# A nanobody against a Streptomyces DUF4982 protein

The surface this nanobody covers is a patch of beta strands and neighboring loops on a DUF4982 domain-containing protein from Streptomyces. Much of it is nonpolar, made of valine, alanine, leucine and proline, with an aspartate, a threonine and an arginine among them.

The target sequence, possibly one domain of the protein: MGPRHHFHLDARGHSVTVNVEGRRRGAVELLIDGKETGRADLRGRRPLLLCGELPTDPPVTVTVDVTLEPGAPRCVAVIDGAATPMPARPF

The starting nanobody: QVQLQESGGGLVQAGGSLRLSCAASGSISSIDGPGWYRQAPGKQREFVAISLPHRTYYAGSVKGRFTISRDNAKNTVYLQMNSLEPEDTAVYYCNVESARNEYWGQGTQVTVSA

A model of the two together, with the target as the first chain:
């Protein structure tokens, strides 16, 4: 049971969620409309990029950049080349 | 515990340049994830730029014209704004994190005349 962080935004009528469990030894999950479409281990201090798609017509690529350190975890979504910081959400 | 003060705003003609500064004071151990946001009258605050340890991101509307930078020795964050357009008129706010707490400045007005 490590720290858990939850980031969320709505884009193009769909939900984008990033869940982070733990810090250096945890996992990151990317969910589109509540369905997990990506996952990675958050090992060491490496920046982590995860990719998914919004199910639009045509589909739009979503890239999330997850940074755990220094400071509190941060998440930036890039959608159609436009970057948006993702707000953290309470459980 | 940390205070942020923006400066460098003002009135400028379209095509001009301004450099905004955000000086952090108080009990500062570090400046993490420095960023700039702006709010035009009657609109929601929008993202402009953020500097992460591995990558810098810009809003699409300012990419190529604005550059975020920092001077860690002075605990100061900058936004260089070139090729300003009337649509860039807004109050600009800096945002930083220090010791896992988020801080915002009071804002500095930028007005770009045609």
């Amino acid at each position: 049971m490590g720290p858990r962080h939850h980031f969320h935004l709505d884009a193009r009528g769909h939900s984008v969620t990033v869940n982070v469990e733990g810090r250096r030894r945890g996992a990151v999950e990317l969910l589109i409309d509540g369905k997990e479409t990506g996952r990675a281990d958050l090992r060491g201090r490496r920046p982590l990029l995860l990719c998914g798609e919004l199910p639009t017509d045509p589909p739009v690529t979503v890239t999330v950049d997850v940074t755990l350190e220094p400071g509190a975890p941060r998440c930036v979504a890039v959608i159609d080349g436009a970057a948006t910081p993702m707000p953290a959400r309470p459980f | 515990q940390v205070q942020l003060q923006e400066s460098g705003g003002g009135l400028v003609q379209a095509g001009g340049s301004l450099r905004l500064s955000c000086a952090a004071s108080g009990s500062i151990s570090s400046i993490d994830g420095p960023g700039w946001y702006r709010q035009a009258p009657g609109k929601q605050r929008e993202f402009v730029a953020i500097s992460l340890p591995h990558r810098t991101y810009y809003a699409g509307s300012v990419k190529g014209r604005f550059t975020i930078s920092r001077d860690n020795a002075k605990n100061t964050v900058y936004l260089q704004m070139n090729s300003l357009e009337p649509e860039d008129t807004a109050v600009y706010y800096c945002n930083v994190e220090s010791a896992r707490n988020e801080y915002w400045g009071q804002g500095t007005q930028v007005t770009v005349s045609a």

Every structure and effect here is computed, so each verdict comes from a prediction, not an experiment. Numbering is sequential along each chain and follows no antibody scheme.

At the start, binder Y57, in the CDR2 loop, lies against target D65, V76, V78 and A83 and hydrogen bonds to that aspartate. In CDR1, binder D32 rests on target P70, and in CDR3, binder E97 pairs with target R74. Framework residue F47 covers target A83 and P85.

Each mutant is made from, and compared with, the working design, meaning the best one so far. Residues belong to the binder unless marked as the target's.

## CDR1 and the loop around target P70

What does G to A at position 33 do? The predicted effect is positive, and the mutant becomes the working design. Glycine only grazes target R74, whereas alanine packs against it. The added methyl group probably fills a small gap beside the arginine, and it may also steady CDR1.

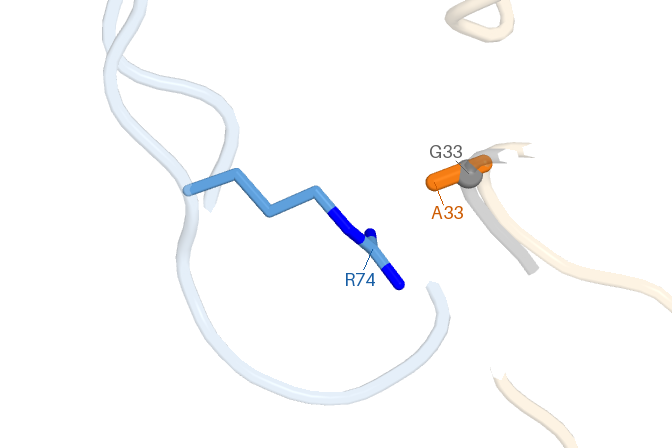
G to A at position 33 beside target R74, with the old side chain gray, the new one orange and the target blue. Dashes in these pictures mark polar contacts in a single prediction; only those that persist from model to model count as bonds in the text.

What follows from D to G at position 32 with Y to L at position 58? The predicted effect is strongly negative. D32 rests on target P70 and Y58 brushes target A83, but the mutant cannot be placed reliably on the target. Losing the side chain over the proline is a plausible cause, though either mutation could be responsible.

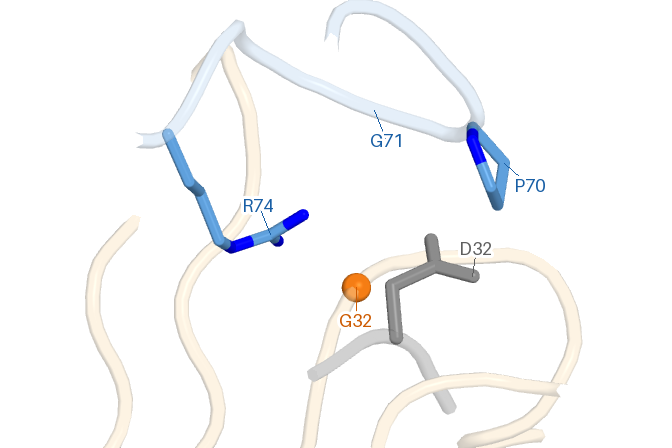
D to G at position 32, overlaid on the earlier pose near target P70, G71 and R74.

How about S to R at position 30 with I to L at position 50? The predicted effect is neutral, so the working design stays. Neither original residue has a steady contact, and R30 and L50 only skim target P70 and V76, respectively. Such glancing contacts seem to add little.

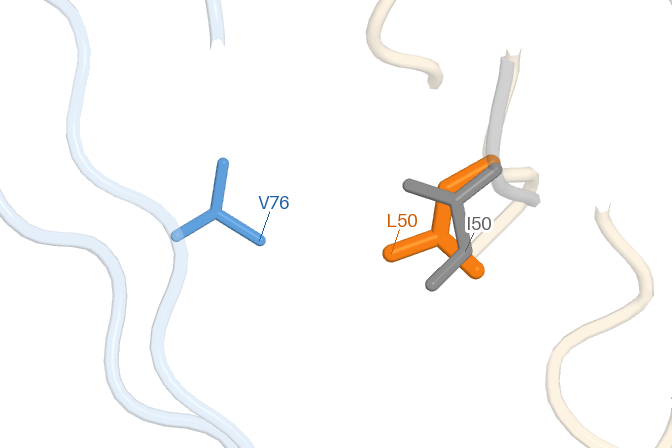
I to L at position 50 beside target V76.

What happens with D to F at position 32 and P to G at position 53? This pair has a positive predicted effect, and both mutations are kept. Phenylalanine replaces aspartate on target P70, offering an aromatic face that suits a proline ring, while position 53 gives up its own contact with that proline.

Elsewhere, R55 gains a hydrogen bond to target T67, K63 gains one to the backbone of target G81, and E97 gains packing on target A72. Glycine may let CDR2 settle differently, but the effects of the two mutations cannot be separated here.

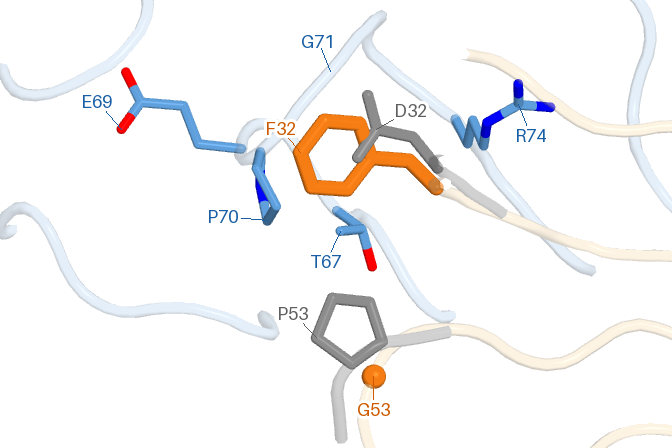
D to F at position 32 and P to G at position 53, near target T67, P70 and G71.

What if F to D at position 32 is combined with A to G at position 33? The effect is predicted to be strongly negative. These reversals remove the ring on target P70 and the methyl on target R74, leaving no dependable pose. Only G53 now differs from the start, so it apparently cannot sustain the gains alone.

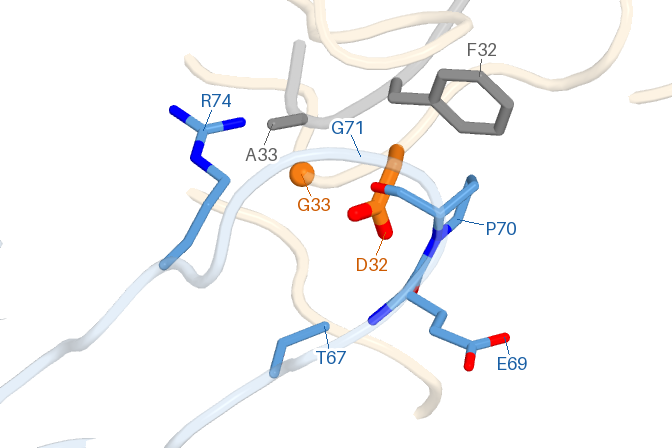
F to D at position 32 and A to G at position 33, near target P70, G71 and R74.

## CDR2 and CDR3

How does a mutant fare with F to V at position 32, A to Q at position 33, L to W at position 52 and R to F at position 55? Its predicted effect is strongly negative, and its placement is uncertain. Phenylalanine cannot reproduce the salt bridge from R55 to target D65 or the hydrogen bond to target T67. Valine offers target P70 less surface, and the larger residues at 33 and 52 may crowd target R74. Any of these could contribute.

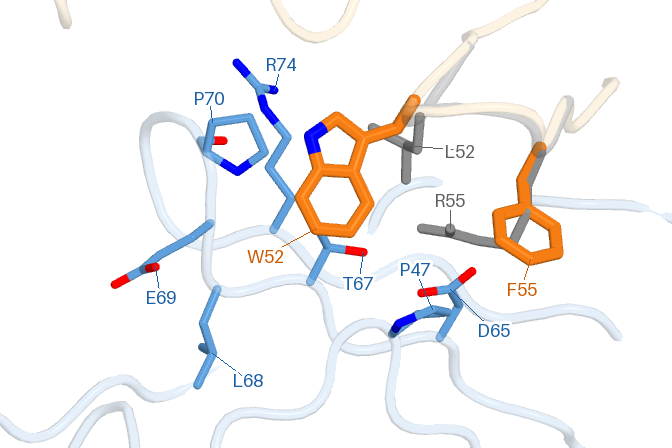
R to F at position 55 and L to W at position 52, overlaid on the earlier pose near target D65, T67 and R74.

Does N to G at position 101 make a difference? Its predicted effect is negative, and the working design is unchanged. Neither residue at this CDR3 position touches the target steadily. R100 no longer sits near the like charge of target R23, which should if anything help, so the contacts do not explain this result.

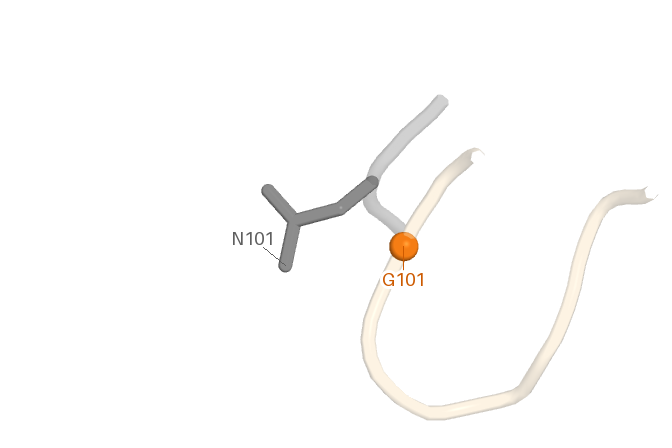
N to G at position 101, with no target residue close enough to draw.

What about L to Y at position 52 with Y to L at position 57? The swap has a strongly negative predicted effect and yields no reliable pose. Leucine lacks the hydroxyl that Y57 offers target D65 and the ring it lays on target V76, V78 and A83. Tyrosine may also be too large where L52 lightly meets target T67, R74 and V76.

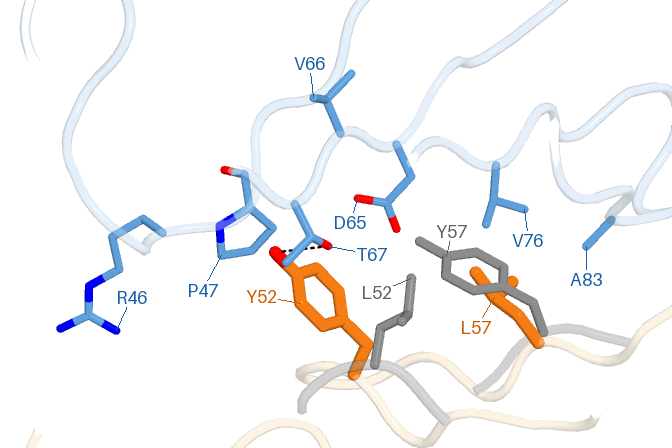
Y to L at position 57 and L to Y at position 52, near target D65, T67, V76 and A83.

What comes of S to G at position 29, I to L at position 50, E to D at position 97 and N to G at position 101? Together they have a positive predicted effect, and all four enter the working design. The shorter D97 gives up glutamate's packing on target G71 and A72, but keeps the salt bridge to target R74 and the hydrogen bond to the backbone of target A72. F32 now also covers target G71, L50 brushes target V76 as well as R74, and R100 again leaves target R23.

Positions 29 and 101 make no steady contact. No single mutation can be credited, and G101, unfavorable alone, may simply be carried along.

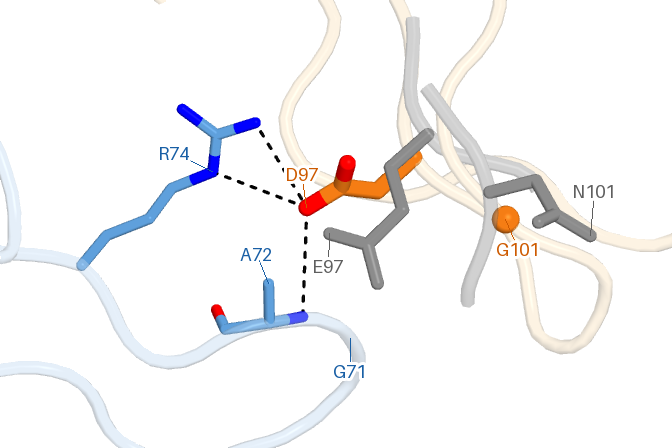
E to D at position 97 and N to G at position 101, with target G71, A72 and R74.

## The binder's aromatic side chains

What results from F to L at position 32, R to E at position 55, Y to W at position 57 and Y to F at position 58? The predicted effect is strongly negative, with no trustworthy pose. Glutamate would put a negative charge beside target D65, where R55 forms a salt bridge. Tryptophan loses the tyrosine hydroxyl that bonds to the same aspartate, and leucine removes the ring over target P70 and G71. Y58 bonds to target A83 backbone to backbone, which phenylalanine could in principle preserve.

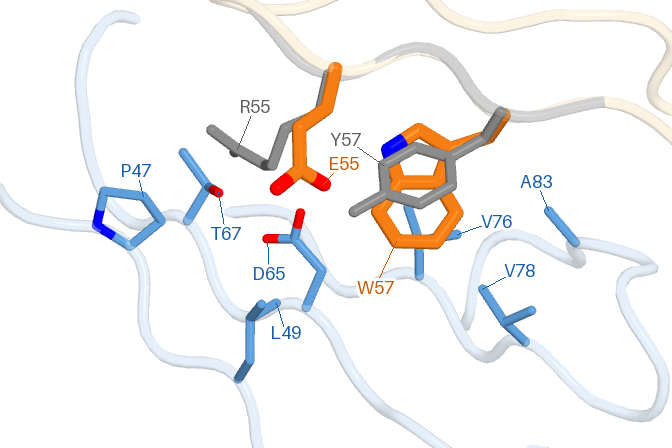
Y to W at position 57 and R to E at position 55, overlaid on the earlier pose near target D65, T67 and V76.

How do F to I at position 32, L to N at position 52, Y to M at position 57 and D to L at position 97 act together? Their effect is predicted to be strongly negative, and the pose is unresolved. Methionine cannot replace the hydrogen bond to target D65, nor leucine the salt bridge to target R74. Packing by positions 32 and 52 on target P70 and T67 may suffer too, so the cause cannot be singled out.

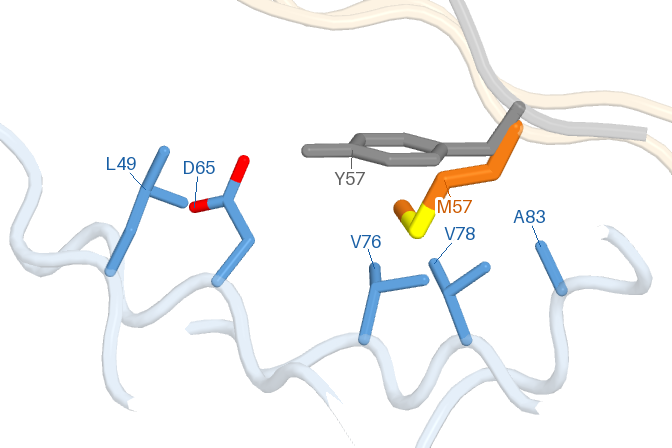
Y to M at position 57, overlaid on the earlier pose near target D65, V76, V78 and A83.

What does F to N at position 32 do on its own? It has a strongly negative predicted effect. Phenylalanine covers target P70 and G71, while asparagine only grazes the proline. This isolates position 32 and suggests that the target loop favors a broad nonpolar face over a small polar group.

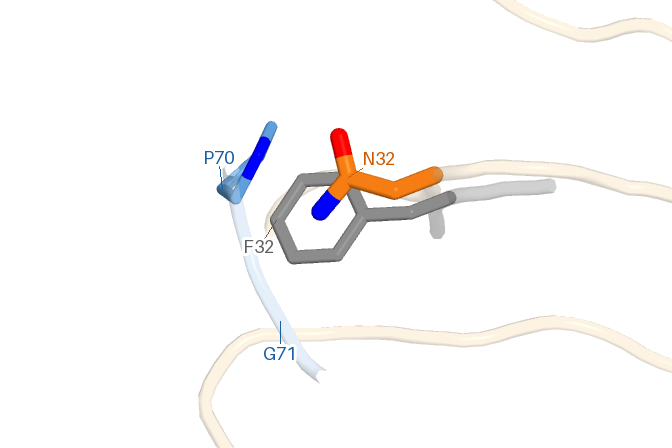
F to N at position 32 beside target P70 and G71.

And Y to M at position 57 with Y to W at position 58? The prediction is a strongly negative effect, without a settled pose. Methionine is nonpolar but lacks both the flat ring that covers target V76 and V78 and the hydroxyl for target D65. The bulkier tryptophan might also disturb the backbone bond to target A83.

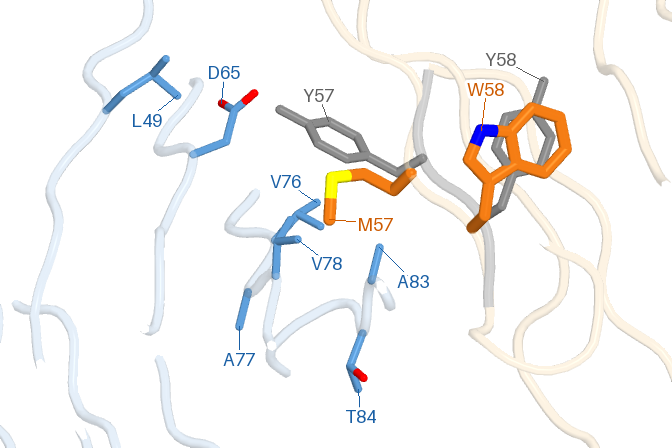
Y to M at position 57 and Y to W at position 58, overlaid on the earlier pose near target D65, V78 and A83.

How does Y to R at position 57 fare alone? Its predicted effect is strongly negative. Arginine could in principle pair with target D65, yet the mutant finds no reliable placement. Tyrosine also lies on target V76, V78 and A83, and a charged group probably suits that nonpolar patch poorly.

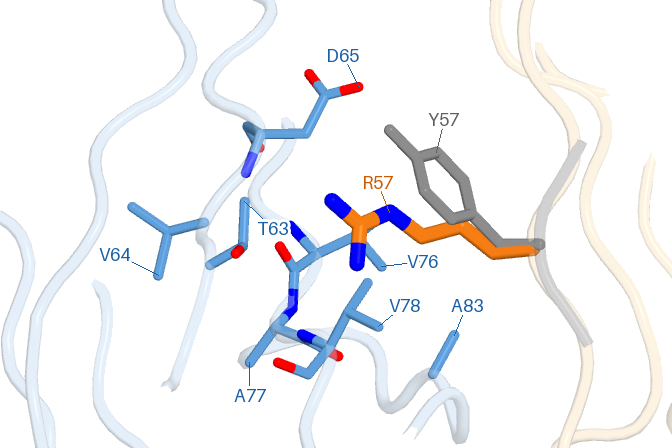
Y to R at position 57, overlaid on the earlier pose near target D65, V76, V78 and A83.

## The strands around target T67 and R74

What happens with L to F at position 52, A to S at position 59, N to T at position 95 and D to L at position 97? The predicted effect is strongly negative, and the pose is doubtful. A59 and N95 only skim target A83 and R74, respectively. The likelier causes are the lost charge opposite target R74 and a rigid ring where L52 meets target T67.

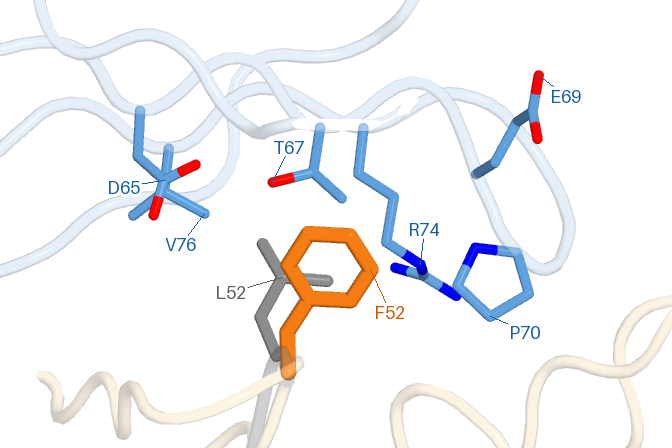
L to F at position 52, overlaid on the earlier pose near target T67, R74 and V76.

What does L to Y at position 52 do by itself? A strongly negative effect is predicted. Leucine rests against target T67, whereas the tyrosine mutant cannot be positioned with confidence. Limited room is a reasonable inference, consistent with the mutants carrying tryptophan or phenylalanine here.

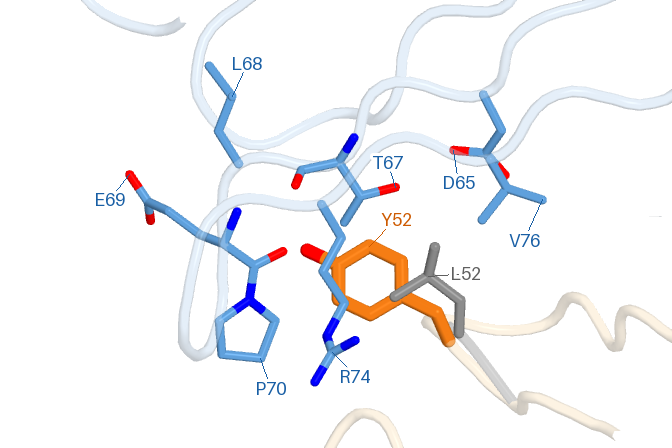
L to Y at position 52, overlaid on the earlier pose near target D65, T67 and R74.

What follows from L to I at position 50 with D to Q at position 97? The pair has a strongly negative predicted effect and no dependable pose. Glutamine can hydrogen bond but has no charge for a salt bridge to target R74. That is the likelier cause, since position 50 touches the target only lightly and earlier working designs carry isoleucine there.

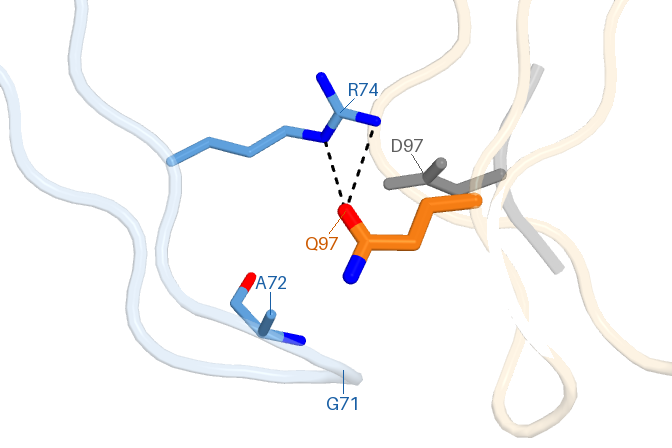
D to Q at position 97 near target G71, A72 and R74.

How about R to E at position 55 with A to I at position 59? The effect is predicted to be strongly negative, leaving the placement unclear. R55 lies on target P47 and bonds to target D65 and T67, and glutamate would probably repel the aspartate. Isoleucine may also crowd target A83, which alanine just brushes.

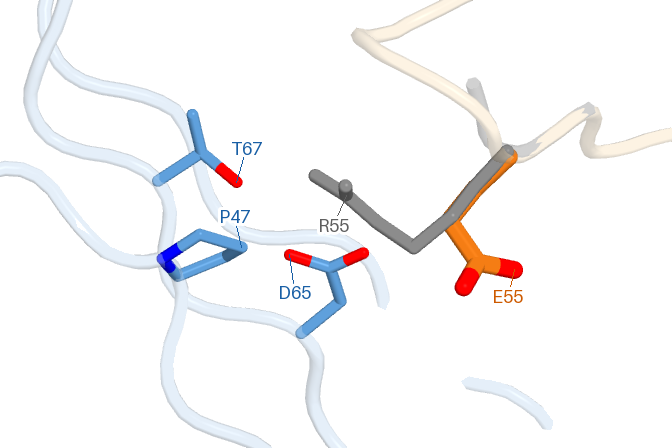
R to E at position 55, overlaid on the earlier pose near target P47, D65 and T67.

What comes of L to R at position 50 with Y to K at position 57? The predicted effect is strongly negative, and no reliable pose emerges. Lysine removes the ring and hydroxyl that serve target V76, V78 and D65. Arginine would bring a like charge toward target R74, which L50 grazes, so either mutation could be at fault.

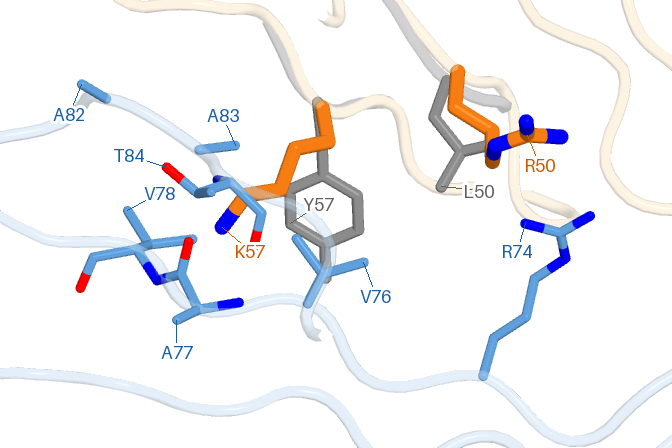
Y to K at position 57 and L to R at position 50, overlaid on the earlier pose near target R74, V76, V78 and A83.

## The whole interface

The best design carries G29, F32, A33, L50, G53, D97 and G101. It is predicted to be far better than the start, and its interface is modelled with confidence.

Its sequence: QVQLQESGGGLVQAGGSLRLSCAASGSIGSIFAPGWYRQAPGKQREFVALSLGHRTYYAGSVKGRFTISRDNAKNTVYLQMNSLEPEDTAVYYCNVDSARGEYWGQGTQVTVSA

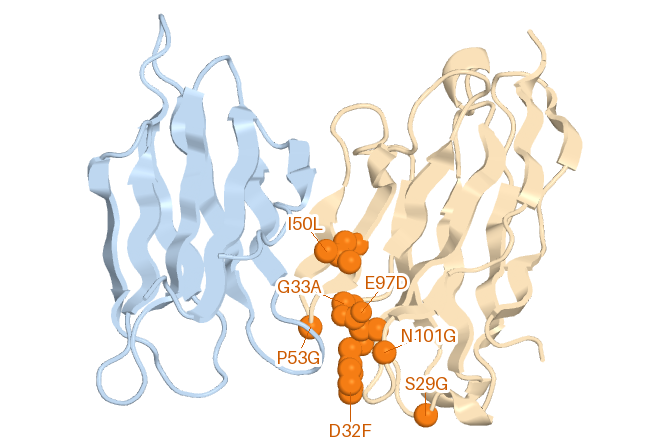
The final complex, with the target pale blue, the binder pale orange and side chains that differ from the start as orange spheres.

On the target's strands, the predictions favor tyrosine at position 57, with its ring on the nonpolar patch and its hydroxyl at target D65. Beside it they favor arginine at 55 for target D65 and T67, and a medium nonpolar side chain, leucine, at 52. F47, K63 and the backbone of Y58 hold the edge around target G81, A83 and P85.

Toward the target's loop, they favor an aromatic face at position 32 over target P70 and G71, with alanine at 33 and an acidic residue at 97 against target R74. They disfavor a small or polar residue at 32, an aromatic ring at 52 and a positive charge at 57. Removing or reversing the charge at 55, or removing it at 97, also looks best avoided, although those mutations appear only alongside others.